Target, the universal stress protein UspA from Streptomyces: MNAAPVVVGTDGSEPAGAALALAAGEAAAHGRRLVIAHAVDRTLPPGLAAVRHETGVHAPRERGESILREARTRAEDRAPGIAIETALSTDDARSQLAALAAEAFLTVVGSRGHGRVASGLLGSVTRHLTAVARTPVLVARSARPPAGPVVLGVDGSPAAEAATAFAFQEAAVHETDLLALHAWTEWSVPTLPHTDPTRSIAEVVEELRDGEERLLAEAVAGWAGRCPEVPVERRSVNGRIRQTLLDAAAGAGLLVVGSRGRGGFPGLRLGSVSSAVLQHAPCPVAVVPGTDREL

Starting design, an 84-residue minibinder: SDKELLEKLYQRVLKEQKELARKFAKKHKFSKENTKKALKIVDEIMKSLKKAAEDMGDPGIMENLSEKAWQLIKMELKKIKLKQ

The predicted pose of the binder on its target:
Amino acid sequence: MNAAPVVVGTDGSEPAGAALALAAGEAAAHGRRLVIAHAVDRTLPPGLAAVRHETGVHAPRERGESILREARTRAEDRAPGIAIETALSTDDARSQLAALAAEAFLTVVGSRGHGRVASGLLGSVTRHLTAVARTPVLVARSARPPAGPVVLGVDGSPAAEAATAFAFQEAAVHETDLLALHAWTEWSVPTLPHTDPTRSIAEVVEELRDGEERLLAEAVAGWAGRCPEVPVERRSVNGRIRQTLLDAAAGAGLLVVGSRGRGGFPGLRLGSVSSAVLQHAPCPVAVVPGTDREL
Amino acid sequence: SDKELLEKLYQRVLKEQKELARKFAKKHKFSKENTKKALKIVDEIMKSLKKAAEDMGDPGIMENLSEKAWQLIKMELKKIKLKQ
């Protein structure tokens, strides 16, 4: 039976080139086939309808096939010998990628598309996929190959458990270190310790610290045993959850987070922390859904 | 905007927490000085919560965690009660 593929979406833009290089590297490292997907742009510029009548040809399909042919060549150059498939669709890109992602090992997208949105903004396809996918989504940043450790955001949620498994696999196949980072505040912890009038808030926070350190140690222990070749550093930080992850991402080759944390509103498809790191992290970001994500 | 919504929710919850603290202070016969200490504790804890809401980009935290905020505030107020 075929192993689940690495999928990459492309629209021929520069951000798509970074996603393609990253996806080819992932496919090679994991020994998986690569599926390169493109959705045909069916919009026409003003006046083009008259030209279309004279040719009788479906120019958007031809352009899509050219995009896929160029992408195949670039993927073959990046990772010689991997199995490559292409997929051209007349559905919109969001629908195509969501369908392919459902059966993928990993889906890779750029941070932006052709739209030329302001720096730091995610394109609509990427925002949609990270919110709804039930398999890991990797968002590429630059064409420069990623370097540095895998940084894993841990918080004890089901999505963070799935993210832990993915992060260890990534660190193992790429032969990197893993930093397991747990950033927390007294506000993010679900249950306060029993309070009484002899305890200070500082004492409550110290008890929380011990519990959060145990949470972190327990979260990685199983996978650390399974992957002894992966050097693991655990780091528990009280305060500034988003900024702590973003600071660690500056030296990382990959940041891995769950799609949701242990707190937050019911029904929220993407957690506020995950959304912030997707928007601002300077390295590639993998968003891993938990088993609790319903469509 | 999210910044405007956060400030509105912060001020509303702050006012509610101060009313709870004044009620606690009156019930337990706090002096004027101890009532001022109680309200200062509310200010400090509520600023911590506002900062957490800002850091997480989620104004709804102000309302969702108001009970936890009161638990922390009340813990400090009980210390004032024990000392008087």

The site was built largely from target loops: a stretch from Glu186 to Ser200, leading into helical Ile201 and Val204, and a patch around Arg242, Phe265 and Ser272. Binder helices 2 and 3 gathered around target Trp187, and helix 3 continued past Leu192 toward Pro197. Below, residues numbered up to 84 are the binder's and higher ones the target's. All structures and outcomes were computed, and binding was never measured.

## Variant 1: Gly60 and Ser66

The pair p.Gly60Phe + p.Ser66Thr made no predicted difference, so the starting design remained the current lead. Neither loop position 60 nor position 66 in helix 3 engaged the target consistently, before or after.

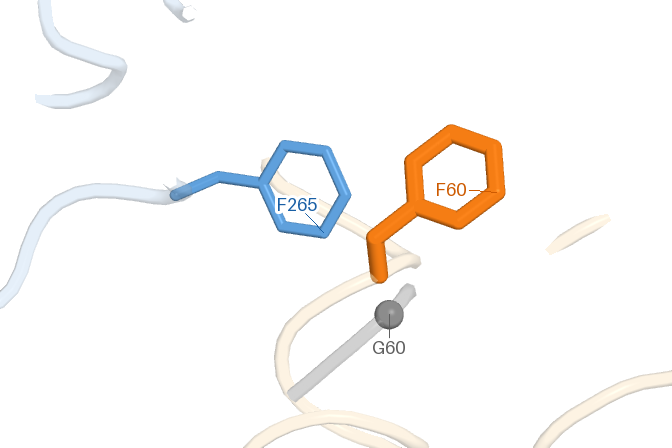
The p.Gly60Phe swap near target Phe265, with the old residue gray, the new orange and the target blue. Here and below, any dashes link polar atoms that lie close in one sampled model; some don't hold up in repeat predictions, and the text doesn't count them.

## Variant 2: Glu76 and Leu82

In helix 3, p.Glu76Asp + p.Leu82Asp gave a large predicted loss. Glu76 had lain against target Ile201 and hydrogen-bonded to its backbone, while Leu82 rested on Pro197. Afterward the binder could not be placed reliably. A shorter reach at 76 or a charge facing proline could each have been responsible.

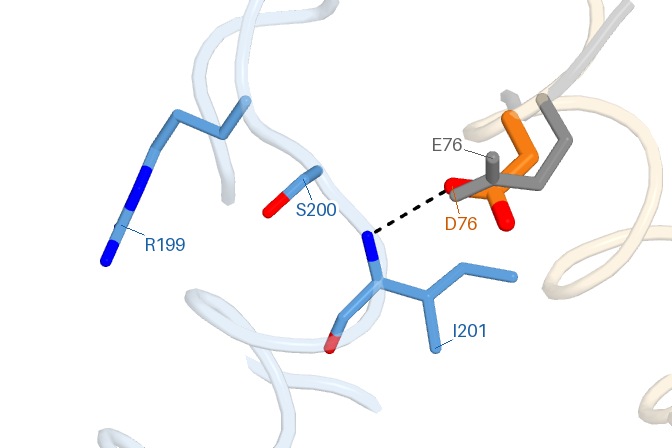
The p.Glu76Asp swap with target Arg199, Ser200 and Ile201.

## Variant 3: Met75 and Glu76

With p.Met75Gln + p.Glu76Ile, the design badly underperformed in silico. Met75 had covered target Thr195, Ile201 and Val204, a mostly nonpolar surface that probably suited glutamine less, and isoleucine could not supply Glu76's side-chain hydrogen bond. No trustworthy binding geometry emerged to distinguish these explanations.

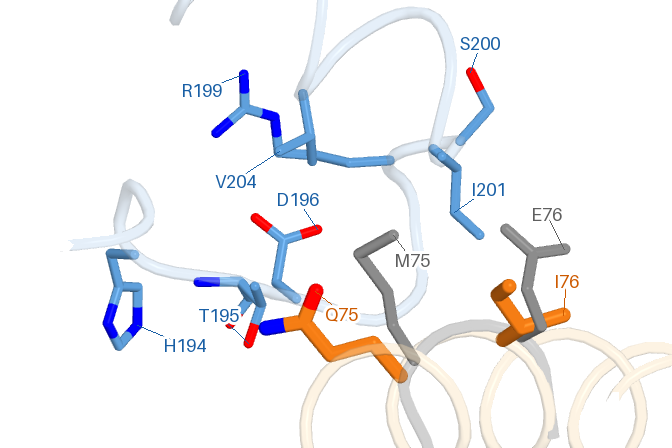
The p.Met75Gln + p.Glu76Ile variant laid onto the earlier pose, near target Thr195, Ile201 and Val204.

## Variant 4: Leu49

The helix 2 swap p.Leu49Val was expected to bind about as well as the current lead, and was not kept. Valine still reached target Trp187. New contacts from Gln71 to Leu192 and from Met75 to Asp196 brought no evident benefit.

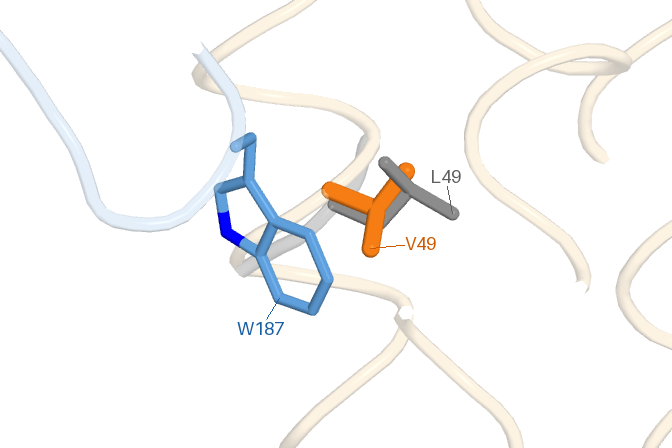
The p.Leu49Val swap beside target Trp187.

## Variant 5: Leu9

In helix 1, p.Leu9Asn produced a predicted gain and became the current lead. Neither leucine nor asparagine made lasting contact with the target, so the interface did not explain the result.

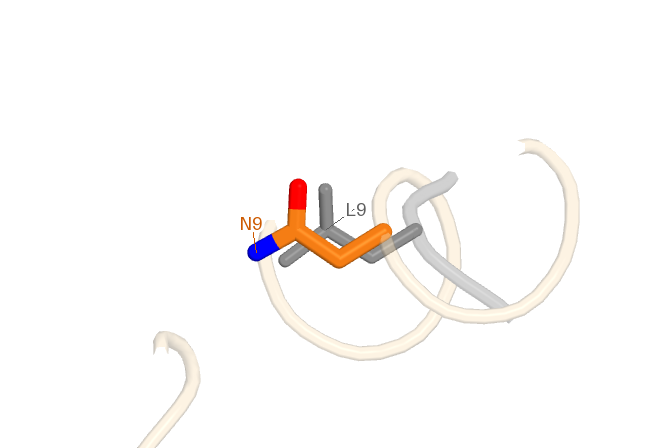
The p.Leu9Asn swap, with no target residue close enough to draw.

## Variant 6: Asp2

Adding p.Asp2Glu was neutral in silico, and it was set aside. The swap preserved the charge at a helix 1 position that had no regular target partner in either form.

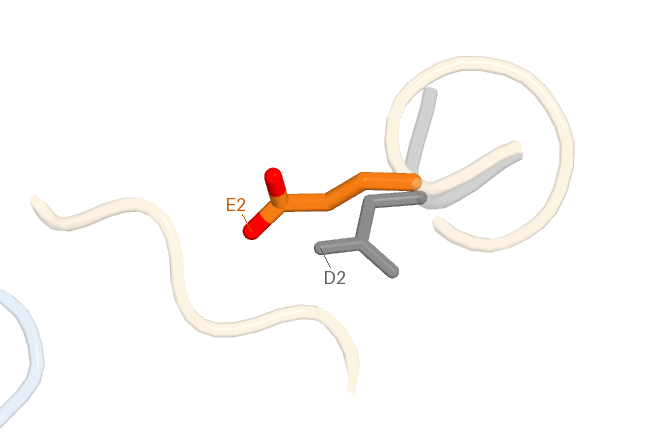
The p.Asp2Glu swap, with no target residue nearby.

## Variant 7: Gly57 and Ala69

The p.Gly57Ala + p.Ala69Ile variant was expected to be a much weaker binder. Loop residue Gly57 had only grazed target Arg242 and Ser272, whereas Ala69 in helix 3 sat against Trp187. The binder's placement now became uncertain. Isoleucine may have crowded the tryptophan, or the loop may have needed glycine's flexibility.

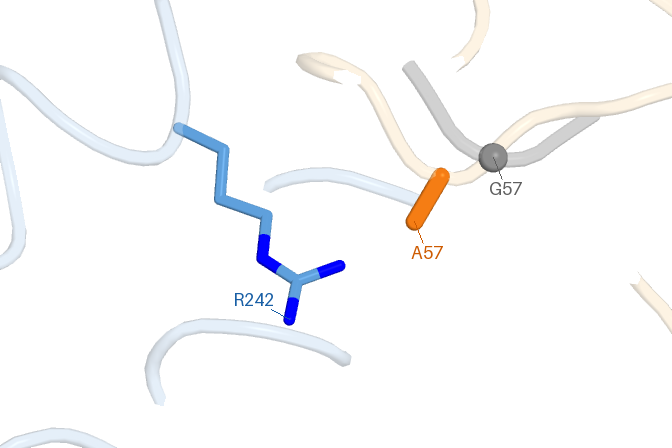
The p.Gly57Ala swap near target Arg242.

## Variant 8: Glu76

On its own, p.Glu76Gln underperformed the current lead in silico. Glutamine leaned on target Ile201 as glutamate had, but neighboring Lys79 lost its hydrogen bond to the Arg199 backbone, suggesting an indirect cost.

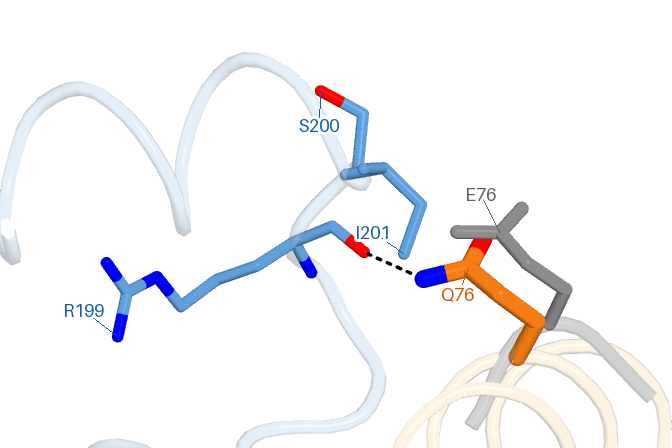
The p.Glu76Gln swap with target Arg199, Ser200 and Ile201.

## Variant 9: Gly57 and Lys68

A large predicted loss followed p.Gly57Glu + p.Lys68Phe. Lys68 in helix 3 had hydrogen-bonded to the backbone of target Glu186, Trp187 and Val189 while lying along Trp187 and Leu192. Phenylalanine, with no side-chain donor, touched Glu186, Pro193 and Leu208 instead. Ile45 and Ser48 lost hold of Trp187, although Ile61 reached it, and Glu57 found no stable partner. Losing the lysine's bonds seemed the likelier cause, but the swaps were not separated.

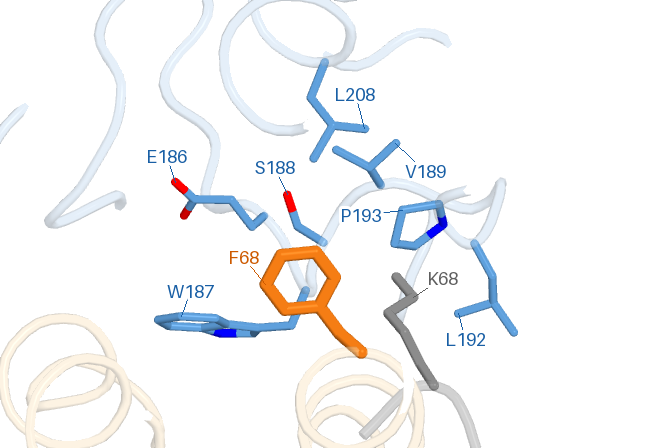
The p.Lys68Phe swap among target Glu186, Trp187, Val189, Leu192, Pro193 and Leu208.

## Variant 10: Met62 and Leu65

The combination p.Met62Thr + p.Leu65Gln far outperformed the current lead in silico and was carried forward alongside Asn9. In the loop, Met62 had lacked a consistent contact, whereas Thr62 settled against target Phe265. In helix 3, Leu65 had simply touched Trp187, whereas Gln65 hydrogen-bonded to its backbone. An amide suits a target loop, where backbone groups are often left unpaired.

Nearby, Met56 gained contacts with Ile241 and Val273, and Asp58 a hydrogen bond to Ser272. Asp55 gave up its packing on Ile241 and its bonds to the backbone of Ile241 and Arg242. The benefit could have come from either swap or from this wider rearrangement.

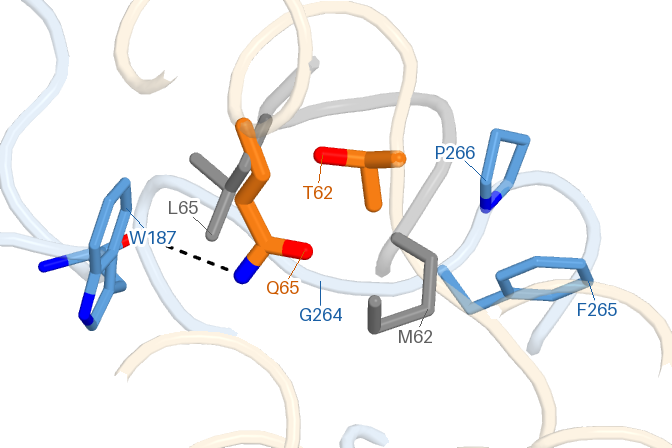
The p.Met62Thr + p.Leu65Gln swaps, old binder laid onto the new pose, with target Trp187, Gly264, Phe265 and Pro266.

## Variant 11: Leu49 and Thr62

Next, p.Leu49Tyr + p.Thr62Met brought a steep predicted loss. Tyr49 still met target Trp187, but the restored methionine left Phe265, as did Pro59. The bonds from Met56 to Arg242 and Asp58 to Ser272 disappeared, and Asp55 resumed its earlier ones. This partial reversal suggested that Thr62 helped organize the loop, though tyrosine's bulk may also have hurt.

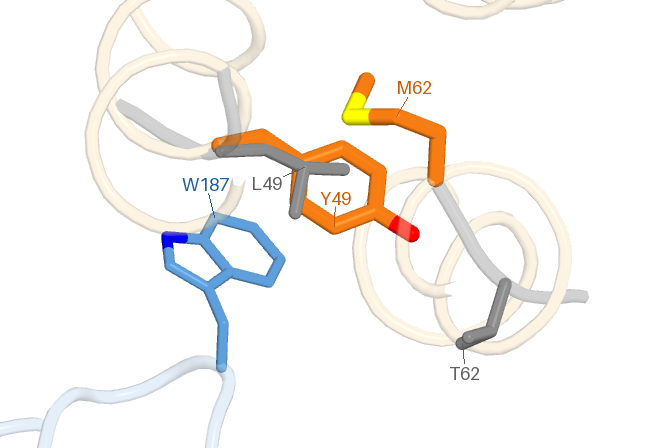
The p.Leu49Tyr + p.Thr62Met swaps, old binder laid onto the new pose, with target Trp187.

## Variant 12: Ile45 and Lys68

The design carrying p.Ile45Val + p.Lys68Arg was expected to be a weaker binder. Arginine kept lysine's backbone partners and also touched target Thr191. In helix 2, the shorter Val45 retained Trp187 but no longer reached Ile201, and the backbone of Asp55 lost a bond to Arg242. The missing packing offered a plausible reason, without clearing arginine.

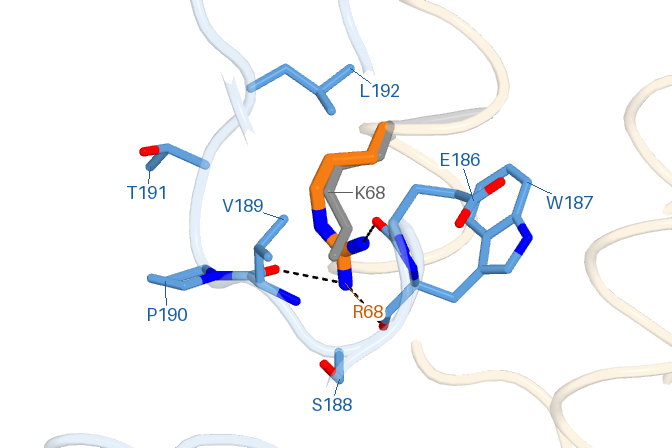
The p.Lys68Arg swap along the target loop from Glu186 to Leu192.

## Variant 13: Lys68 and Leu72

In silico, p.Lys68His + p.Leu72Arg underperformed by a wide margin. His68 lay against target Trp187, Thr191 and Leu192 but made none of lysine's backbone bonds. Arg72 traded leucine's contact with Leu192 for one with Ile201 and a salt bridge to Glu186. Links from Met56 to Arg242, Asn64 to Pro190 and Gln71 to Leu192 also went. The new charge pair apparently could not compensate.

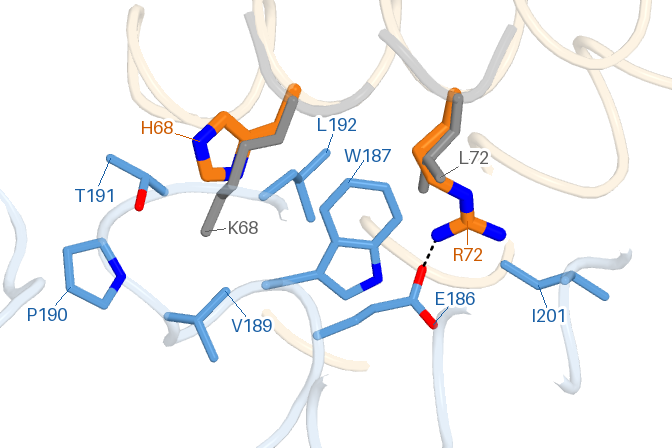
The p.Lys68His + p.Leu72Arg swaps with target Glu186, Trp187, Val189, Leu192 and Ile201.

## Variant 14: Pro59

The loop swap p.Pro59Tyr gave neither a predicted gain nor a loss, and was dropped. Tyrosine only brushed target Phe265, where proline had rested, while Thr62 picked up Gly264, perhaps offsetting the change.

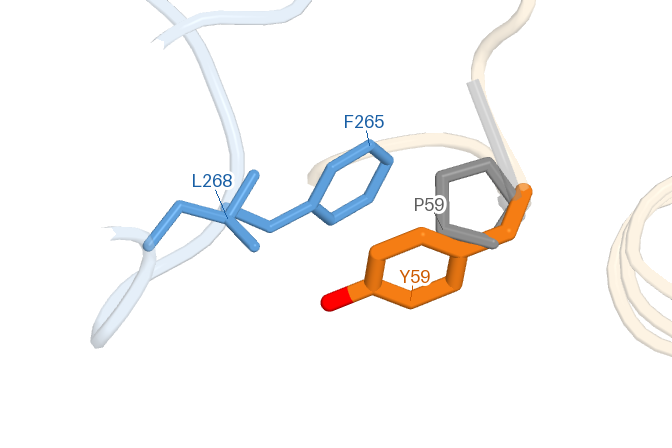
The p.Pro59Tyr swap near target Phe265 and Leu268.

## Variant 15: Glu76 again

Applied to the current lead, p.Glu76Gln performed about equally in silico and was not retained. Both residues touched target Ile201, and this time Lys79 lost no bond. The earlier penalty therefore seemed to depend on the surrounding design more than on a need for negative charge.

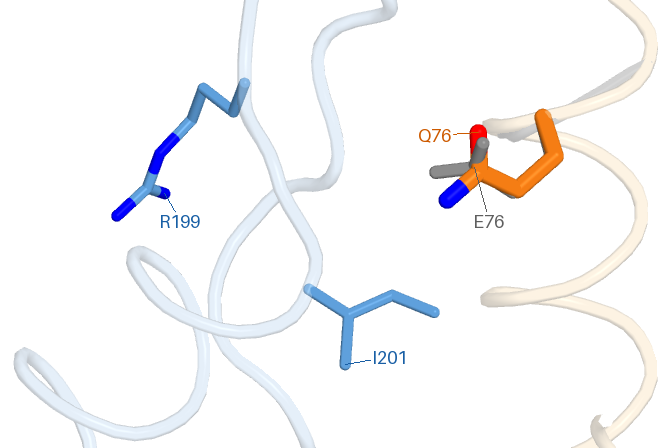
The p.Glu76Gln swap with target Arg199 and Ile201.

## Variant 16: Ala52

In helix 2, p.Ala52Leu led to a predicted loss. Leucine contacted target Trp187 as alanine had, but Gln65 lost its bond to that residue's backbone. The extra bulk probably disturbed how the tryptophan sat between the helices.

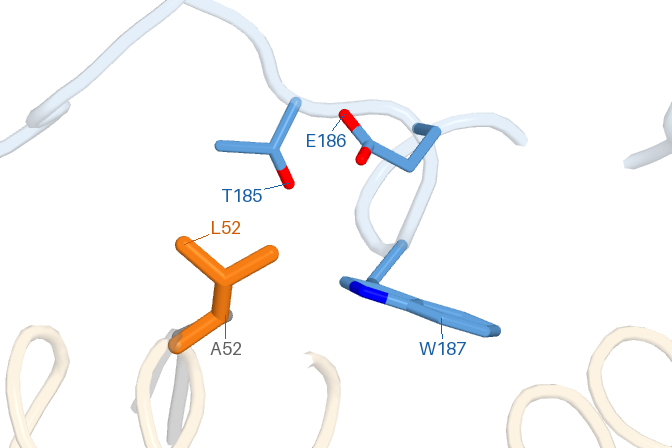
The p.Ala52Leu swap with target Thr185, Glu186 and Trp187.

## What the target favored

The best design was variant 10, carrying p.Leu9Asn + p.Met62Thr + p.Leu65Gln. Its interface was modelled confidently, and it was expected to be a much stronger binder than the start.

Its sequence: SDKELLEKNYQRVLKEQKELARKFAKKHKFSKENTKKALKIVDEIMKSLKKAAEDMGDPGITENQSEKAWQLIKMELKKIKLKQ

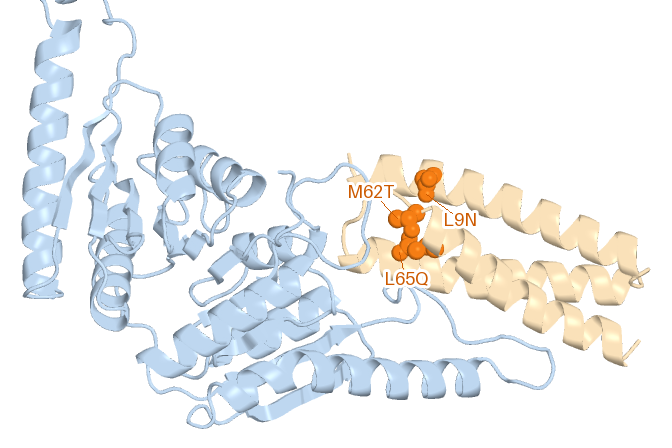
The whole final complex, target pale blue and binder pale orange, with side chains that differ from the start as orange spheres.

The predictions favored a close-fitting cradle for target Trp187: aliphatic side chains at binder positions 45 and 49, alanines at 52 and 69, and a hydrogen bond from Ser48. They also favored polar groups addressing the target loop's backbone, supplied by Lys68, Gln65 and Asn64. On one flank, nonpolar Leu72, Met75 and Leu82 covered target Leu192, Ile201 and Pro197. On the other, Met56 met Ile241 and Val273, Asp58 bonded to Ser272, and Pro59 and Thr62 faced Phe265.

The predictions disfavored added bulk beside Trp187, rings at 68 that forfeited the backbone bonds, and polar replacements along the nonpolar face at 72, 75 and 82. Apart from the case of position 52, those warnings rested on paired swaps, so the blame on any one residue remained tentative.